Client: The target is a bacterial metallothionein, a small, cysteine-rich metal-binding protein. What is the site like?

Consultant: Mostly loops and short strands, mixing hydrophobic and charged residues. None of these antibody Fv designs has been made or tested; structures and outcomes alike are predictions.

Client: Here is the target: MSMTTAILESTLTCPQCGHARQETMPTDACQFFYECERCKTVLSPKAGDCCVFCSYGTVKCPPMQAQRGCCG

And the starting Fv: VH: QVQLQQSGPRLVRPSQTLSLTCAISGDSITSSNVGWSWIRQSPSRGLEWLGRTKVSGLRYDDYAVSVKSRITVNPDTSRNQFTLQLNSVTPEDTALYYCARLYYDEEINTLYFDYWGQGTLVTVSS VL: QSALTQPASVSGSPGQSITISCTGTSSGTNAFNVLSWYQQHPDKAPKVLLYEVTKRPSGVSSRFSGSKSGNTASLTISGLQAEDQADYHCSSLLKIQEQVFGGGTKLTVL

Here is the predicted structure of the unmutated complex.
């Protein structure tokens, strides 16, 4: 098994207004709430997703990339 | 109908651990779209959110920065209840403690405390 | 004090309208789109009046309405009644995902 470096950058796209922003994701935490800087909508994950990056980002959050599950 | 019933001691000595229990009826602690919270109230600081646990599939815990080093909110899925544990209490922790259910909608701006326990007045005193 | 500032007290006469403000600080980023309001009678737990700034849960009178402008949310109570005498609290999120309450406003009905 190779040690792979987690991807820490994700582009989060607001489903309400379409604003996209590149974020550096937390490595040891799952982010549940997120405020869009443009429209100020507060997002939470879609059903079945563990964090906002899994729902609205270009890559899964680091815990999911490592297959540890979010926050767990 | 959802009801939150609190129990726990009303007097705690300084430096000890404050422990309170909130029993849930009419809902499951593992229900989606809810979080299980502790909030306290004092005359000097008003309502103060302490922390929250969510256990719908995965577990998420969030704590107020002011108490983060001393607090744990523990779910107990087998008894359908959750507890507050606040370590190393001082008289400043004297307050009326509430448990509350946080309701949130997926993907959009809904977030509020829809059910509250009856409150437990805890005095921290020698 | 709190990241949300409310007046300590307001008063009004039956039949009048009153407004209670809830103002966030510029240094504390409050997510005002999720702002909620709670009514609390003496010796009772708070009860939600409004969520998402303006929306009422089922069973809450249309006499309660909400608005926001800039960093200030407002609760308006129209047709003031004696039973409206209570404490009123606002709540929202800070960017670090803490939930916060305002200091509370005591409404006296004269």
């Amino acid at each position: 098994m190779s040690m792979t470096t987690a991807i820490l950058e994700s582009t989060l796209t607001c489903p309400q207004c379409g604003h996209a922003r590149q974020e550096t994701m937390p490595t040891d935490a799952c982010q549940f709430f997120y405020e869009c800087e443009r429209c100020k909508t507060v997002l939470s994950p879609k059903a079945g997703d563990c964090c906002v990056f899994c729902s609205y980002g270009t890559v899964k959050c680091p815990p999911m990339q490592a297959q540890r599950g979010c926050c767990g | 109908q959802v009801q939150l019933q609190q129990s726990g001691p009303r007097l705690v000595r300084p430096s000890q651990t404050l422990s309170l229990t909130c029993a849930i009826s009419g809902d499951s602690i593992t229900s989606s779209n809810v979080g299980w919270s502790w909030i306290r109230q004092s005359p000097s600081r008003g309502l103060e959110w302490l922390g929250r646990t969510k256990v719908s599939g995965l577990r998420y815990d969030d704590y107020a920065v002011s108490v983060k080093s001393r607090i744990t909110v523990n779910p107990d899925t087998s008894r359908n209840q959750f507890t507050l544990q606040l370590n190393s209490v001082t008289p400043e922790d004297t307050a009326l403690y509430y448990c509350a259910r946080l309701y949130y909608d997926e993907e959009i701006n809904t977030l509020y405390f829809d059910y509250w326990g009856q409150g437990t007045l805890v005095t921290v005193s020698s | 004090q709190s990241a949300l500032t409310q007046p300590a007290s307001v008063s009004g006469s039956p039949g009048q309208s009153i407004t209670i403000s809830c103002t966030g600080t510029s240094s504390g980023t409050n997510a005002f789109n999720v702002l909620s309001w709670y009514q609390q009678h003496p010796d009772k737990a708070p009860k939600v009046l409004l969520y998402e700034v303006t929306k009422r849960p089922s069973g809450v009178s249309s006499r309660f309405s909400g608005s926001k402008s800039g960093n200030t949310a407002s609760l308006t109570i129209s047709g003031l009644q004696a039973e409206d005498q209570a404490d009123y609290h606002c709540s929202s999120l800070l960017k670090i995902q803490e939930q916060v309450f305002g200091g509370g406003t005591k409404l006296t009905v004269l």

Consultant: Numbering is sequential along each chain. Binder residues carry VH or VL; unmarked residues are the target's.

Client: Is VH Y104F with VL N33D and VL L93G stronger, weaker or unchanged?

Consultant: Predicted weaker, with no reliable pose. Originally, VH Y104 packs against F32, VL L93 against F33, and VL N33 hydrogen-bonds to the K40 backbone. Glycine may leave F33 less covered, but the mutations aren't separated.

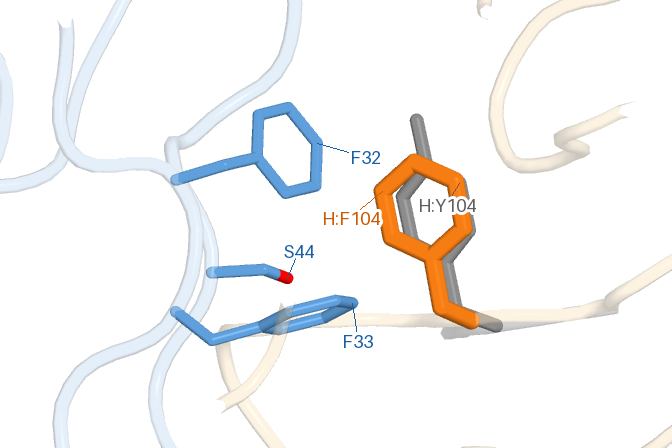
VH Y104F overlaid on the earlier pose near F32, F33 and S44, with the old side chain gray, the new orange and the target blue. Dashes in these pictures mark polar contacts in a single prediction; the text follows the consensus of the predictions, so the two can differ.

Client: Do VH L58F and VH N109V compromise recognition?

Consultant: No, predicted recognition improves greatly, making this the best design so far. In CDR-H3, VH N109 touched T41 and bonded to the V42 backbone; valine nestles among F33, V42, L43 and S44, pairing backbones with V42. VH E107 also gains a backbone pairing with S44. VH F58 keeps C50 and trades C70 for D49. Strand-favoring, nonpolar valine plausibly suits this strand edge, though either mutation could contribute.

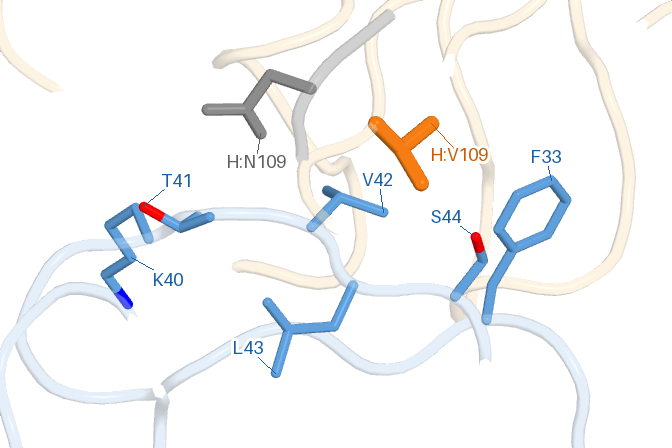
VH N109V beside F33 and K40 through S44.

Client: With VH F58W and VH E107A added, is the complex more or less stable?

Consultant: Less stable, by prediction. Tryptophan leaves D49 for M64, G69 and C70. Alanine keeps the S44 backbone bonds but loses K46, perhaps sacrificing a favorable charge pairing.

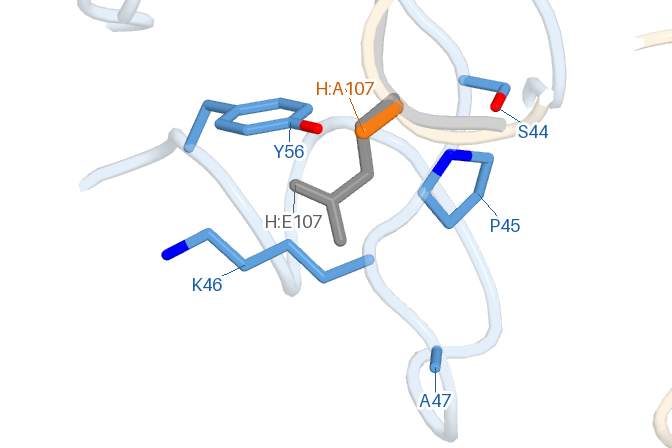
VH E107A near S44 and K46.

Client: How would you classify VH K54R, VH I108V and VL N30G?

Consultant: As a weaker predicted binder. VH R54 still meets F32, VH V108 keeps T41 and adds Q16, and VL position 30 only grazes E35 either way. These contacts don't explain the decline.

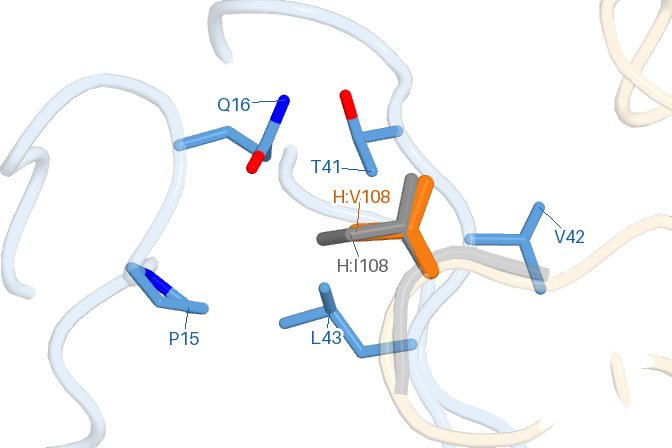
VH I108V near Q16 and T41.

Client: Do VH Y104V, VH E107S and VL I96W hurt recognition?

Consultant: Yes, modelled recognition suffers. VH position 104 switches from F32 to F33, and serine loses K46. VL I96 lay against F33, Y34, E35 and V42; tryptophan, possibly too bulky there, meets only Q31.

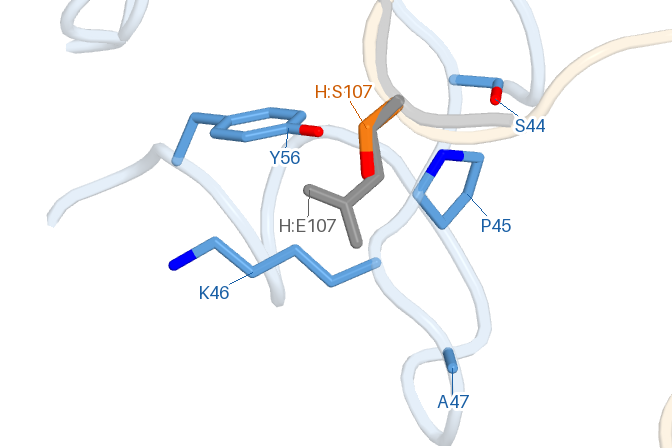
VH E107S near S44 and K46.

Client: What happens to stability with VH F58Y, VH I108F and VH V109F?

Consultant: The complex is predicted to be far less stable, with no trustworthy pose. VH F58 met D49 and C50, while VH I108 and VH V109 lined T41 through S44, where neighboring rings may not fit.

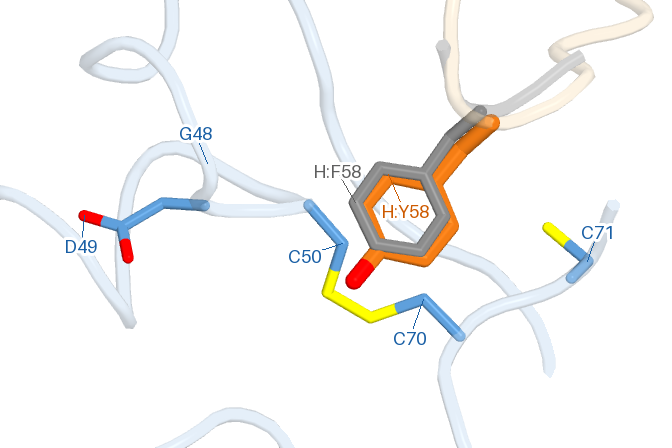
VH F58Y near D49 and C50.

Client: Stronger, weaker or unchanged with VL N33L and VL I96N?

Consultant: Essentially no predicted change, so neither is kept. Leucine touches K40 without the backbone bond, and VL N96 gives up isoleucine's packing. Gains elsewhere, including a VL Q97 bond to the C30 backbone, may compensate.

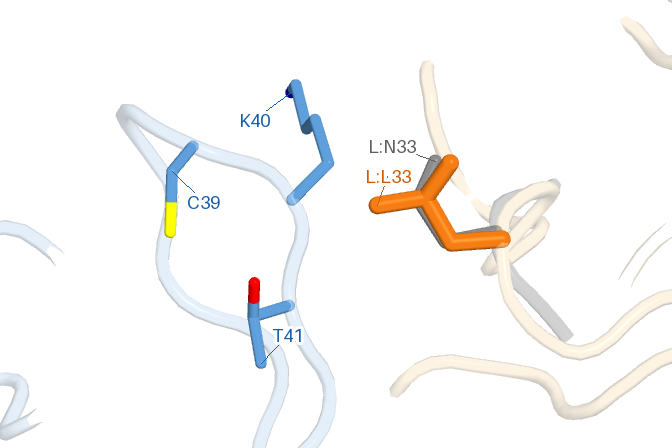
VL N33L near C39 and K40.

Client: Is recognition compromised by VH E107Y and VL I96F?

Consultant: Yes, severely, in the prediction. Tyrosine retains S44 and K46 and adds Y56, but lacks glutamate's charge. VL F96 merely brushes Q31, F33 and Y34. Lost charge or looser packing could be responsible.

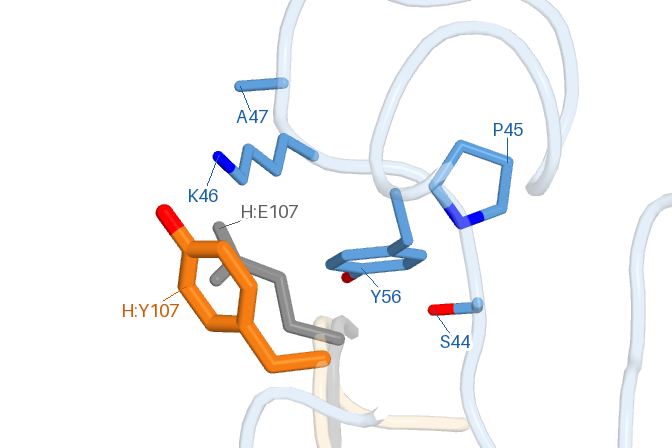
VH E107Y near K46 and Y56.

Client: Would VH Y60F, VH E107R and VL V34Y make the complex more or less stable?

Consultant: Far less stable as computed, and the pose is uncertain. Phenylalanine lacks the hydroxyl that likely bonded VH Y60 to the C50 backbone, arginine may repel K46, and tyrosine may crowd V42 where VL V34 fitted.

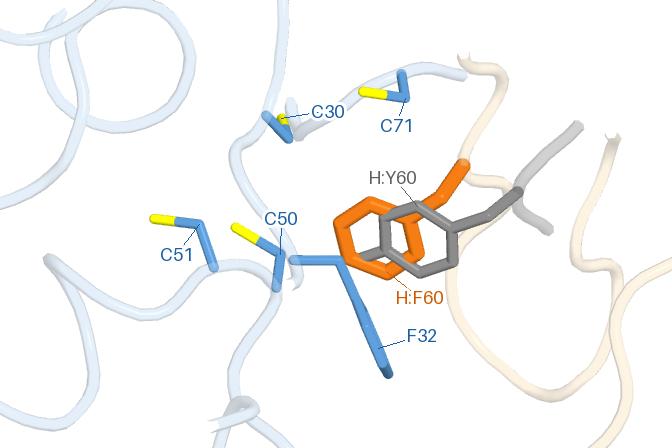
VH Y60F near F32 and C50.

Client: Where do VH R59G, VH E107G and VL A31F fall?

Consultant: Much weaker, by prediction. VL F31 packs against F33, E35 and V42, which alanine scarcely reached, but VH G107 loses K46. VH R59 only grazed G72, yet VH K54 and VH Y60 now both lose F32, suggesting that glycine loosens CDR-H2.

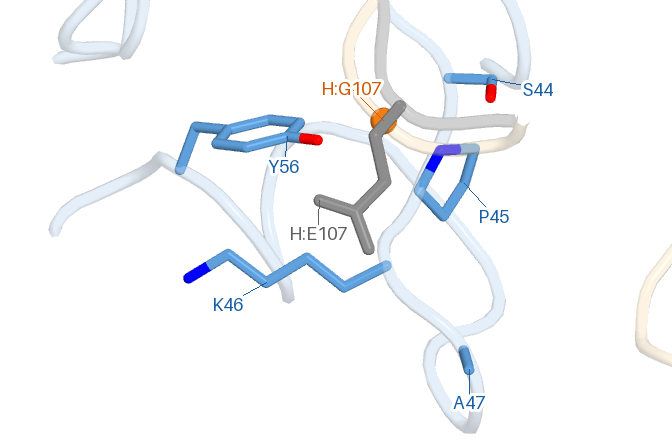
VH E107G near S44 and K46.

Client: Do VH D105E, VH V109L and VL F32Y impair recognition?

Consultant: Yes, predicted recognition drops. Leucine keeps F33 and V42 but loses L43 and S44, so shape may matter beyond hydrophobicity. The other two positions hardly touch the target before or after.

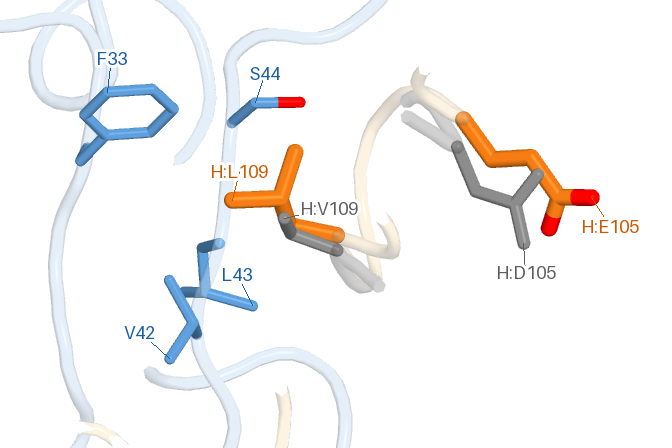
VH V109L and VH D105E near F33 and V42 through S44.

Client: Is the complex more or less stable with VL A31F and VL V34P?

Consultant: Much less stable in the model. Phenylalanine settles against E35 and proline keeps V42, while VL I96 loses V42 and VH F58 loses D49. Proline might distort CDR-L1; contacts alone hardly explain so large a drop.

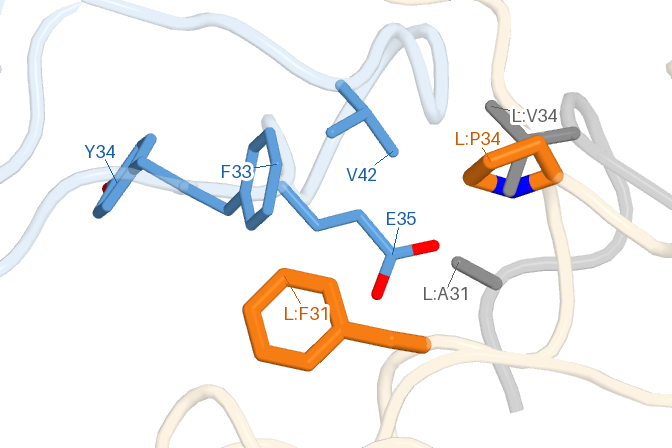
VL A31F and VL V34P near E35 and V42.

Client: How do VH Y104I, VH L111D and VL N33Y sort?

Consultant: Far weaker, as predicted, without a dependable pose. The original residues met F32, F33 and K40, respectively. Burying aspartate's charge against the F33 ring is a plausible cost.

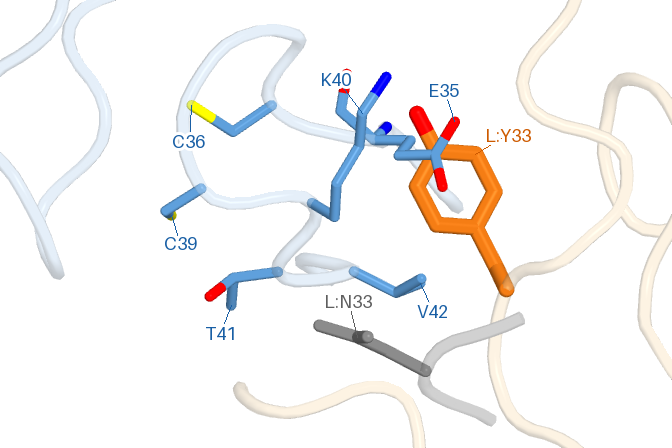
VL N33Y overlaid on the earlier pose near C39 and K40.

Client: Does recognition suffer with VH R59S, VH Y60L and VH E107I?

Consultant: Yes, a large loss is predicted, and no clear pose emerges. The variant removes the tyrosine that met F32 and C50 and the negative charge beside K46; either may matter.

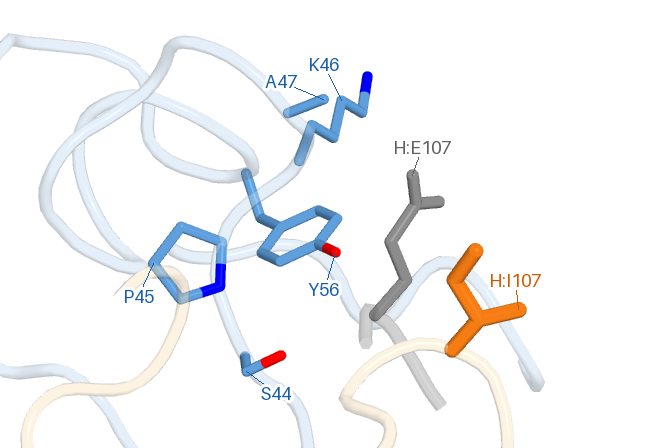
VH E107I overlaid on the earlier pose near S44 and K46.

Client: How stable is the complex with VH R59H, VH V109Y and VL F32N?

Consultant: Predicted to be far less stable. Tyrosine loses valine's F33 and S44 contacts, and the CDR-H3 backbone pairings with V42 and S44 disappear, as though the ring pries the chains apart. VL N32 gains a hydrogen bond to E35, while VH H59 stays peripheral.

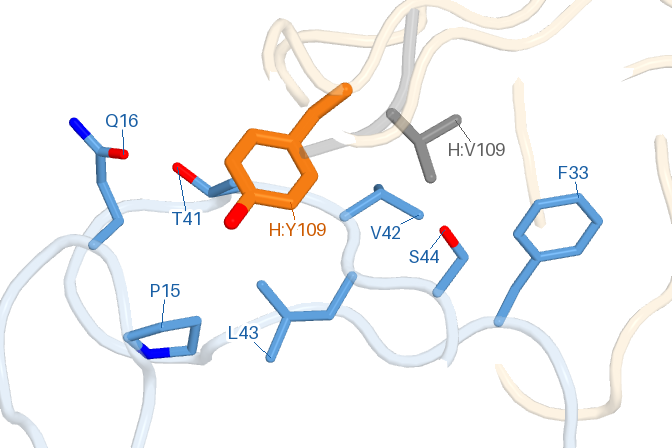
VH V109Y near F33 and T41 through S44.

Client: Stronger, weaker or unchanged with VH G35M, VH R52L and VL I96N?

Consultant: Predicted stronger, and now the best design so far. VH G35 had no steady contact; methionine reaches both F32 and F33. VH L52 loses a marginal touch on F33, and VL N96 loses isoleucine's packing. A flexible, nonpolar chain filling space beside the rings is the likeliest reason, though it isn't isolated.

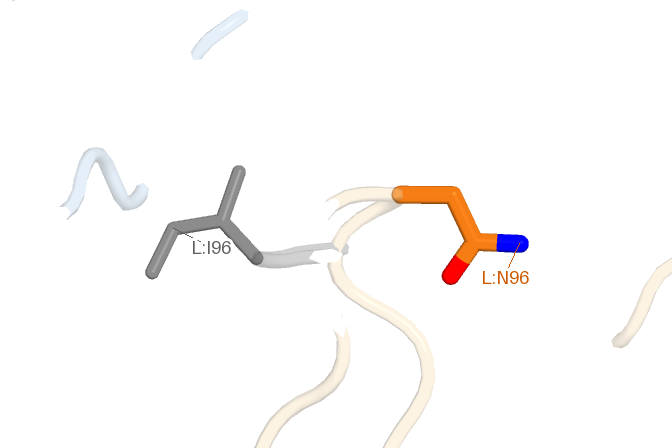
VL I96N, with the old binder overlaid on the new pose and no target residue close enough to draw.

Client: On that design, do VH L52R, VH D105E and VL N33K compromise recognition?

Consultant: No, predicted recognition improves, and all three are carried forward. VL K33 still lies against K40 but bonds to the backbone of C39 instead, perhaps through its longer reach. The restored VH R52 skims F33, VH E105 loses a backbone bond to S44, and VH L111 regains F33. Which mutation helps is unclear.

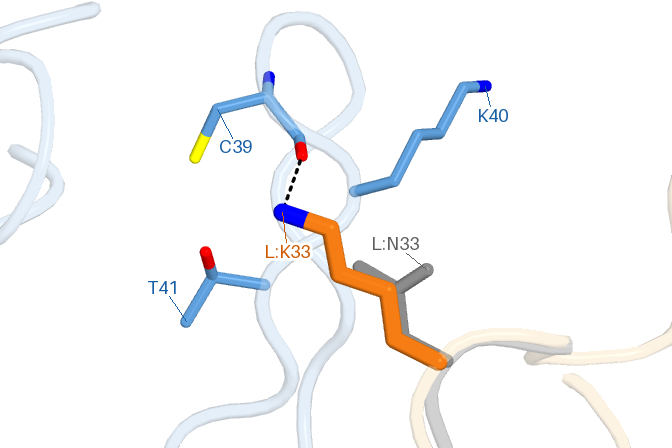
VL N33K near C39 and K40.

Client: Would adding VH E107F and VL Q97K raise or lower stability?

Consultant: Lower it, by prediction. Phenylalanine keeps S44 and K46 and adds P45, but is uncharged. VL Q97 touched Q31 and bonded to the backbones of C30, F32 and F33. Lysine keeps none of this, probably because it cannot both donate and accept hydrogen bonds.

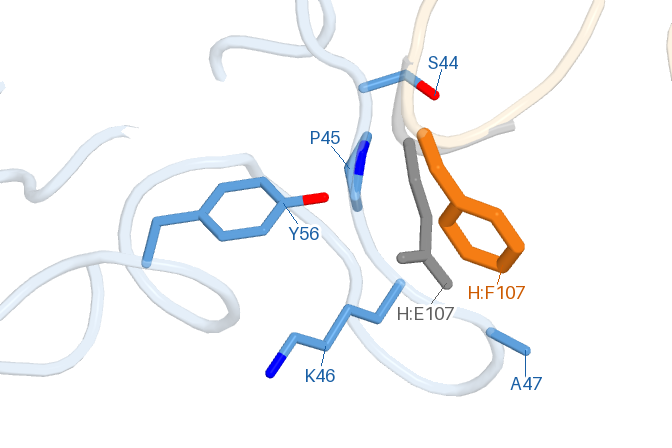
VH E107F near P45 and K46.

Client: Which design is best overall?

Consultant: The one carrying VH G35M, VH L58F, VH D105E, VH N109V, VL N33K and VL I96N, predicted to bind far better than the start: VH: QVQLQQSGPRLVRPSQTLSLTCAISGDSITSSNVMWSWIRQSPSRGLEWLGRTKVSGFRYDDYAVSVKSRITVNPDTSRNQFTLQLNSVTPEDTALYYCARLYYEEEIVTLYFDYWGQGTLVTVSS VL: QSALTQPASVSGSPGQSITISCTGTSSGTNAFKVLSWYQQHPDKAPKVLLYEVTKRPSGVSSRFSGSKSGNTASLTISGLQAEDQADYHCSSLLKNQEQVFGGGTKLTVL

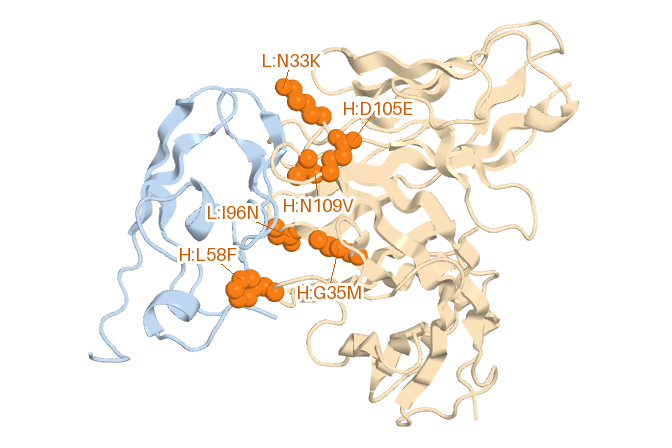
The final complex, target pale blue and binder pale orange, with side chains that differ from the start as orange spheres.

Client: What does this target want from a binder?

Consultant: The predictions favor nonpolar cover for F32 and F33, from VH M35, VH Y60, VH Y104, VH L111 and VL L93, with VH F58 beside C50. They favor compact VH V109 and acidic VH E107 pairing backbones with V42 and S44, and polar VL K33 and VL Q97 bonding to target backbone.

Since mutations come in groups, the cautions are inferences: avoid larger residues at VH 109, losing glutamate at VH 107 or tyrosine at VH 60, charge at VH 111, rings at VL 31 or VL 96, and replacing VL V34.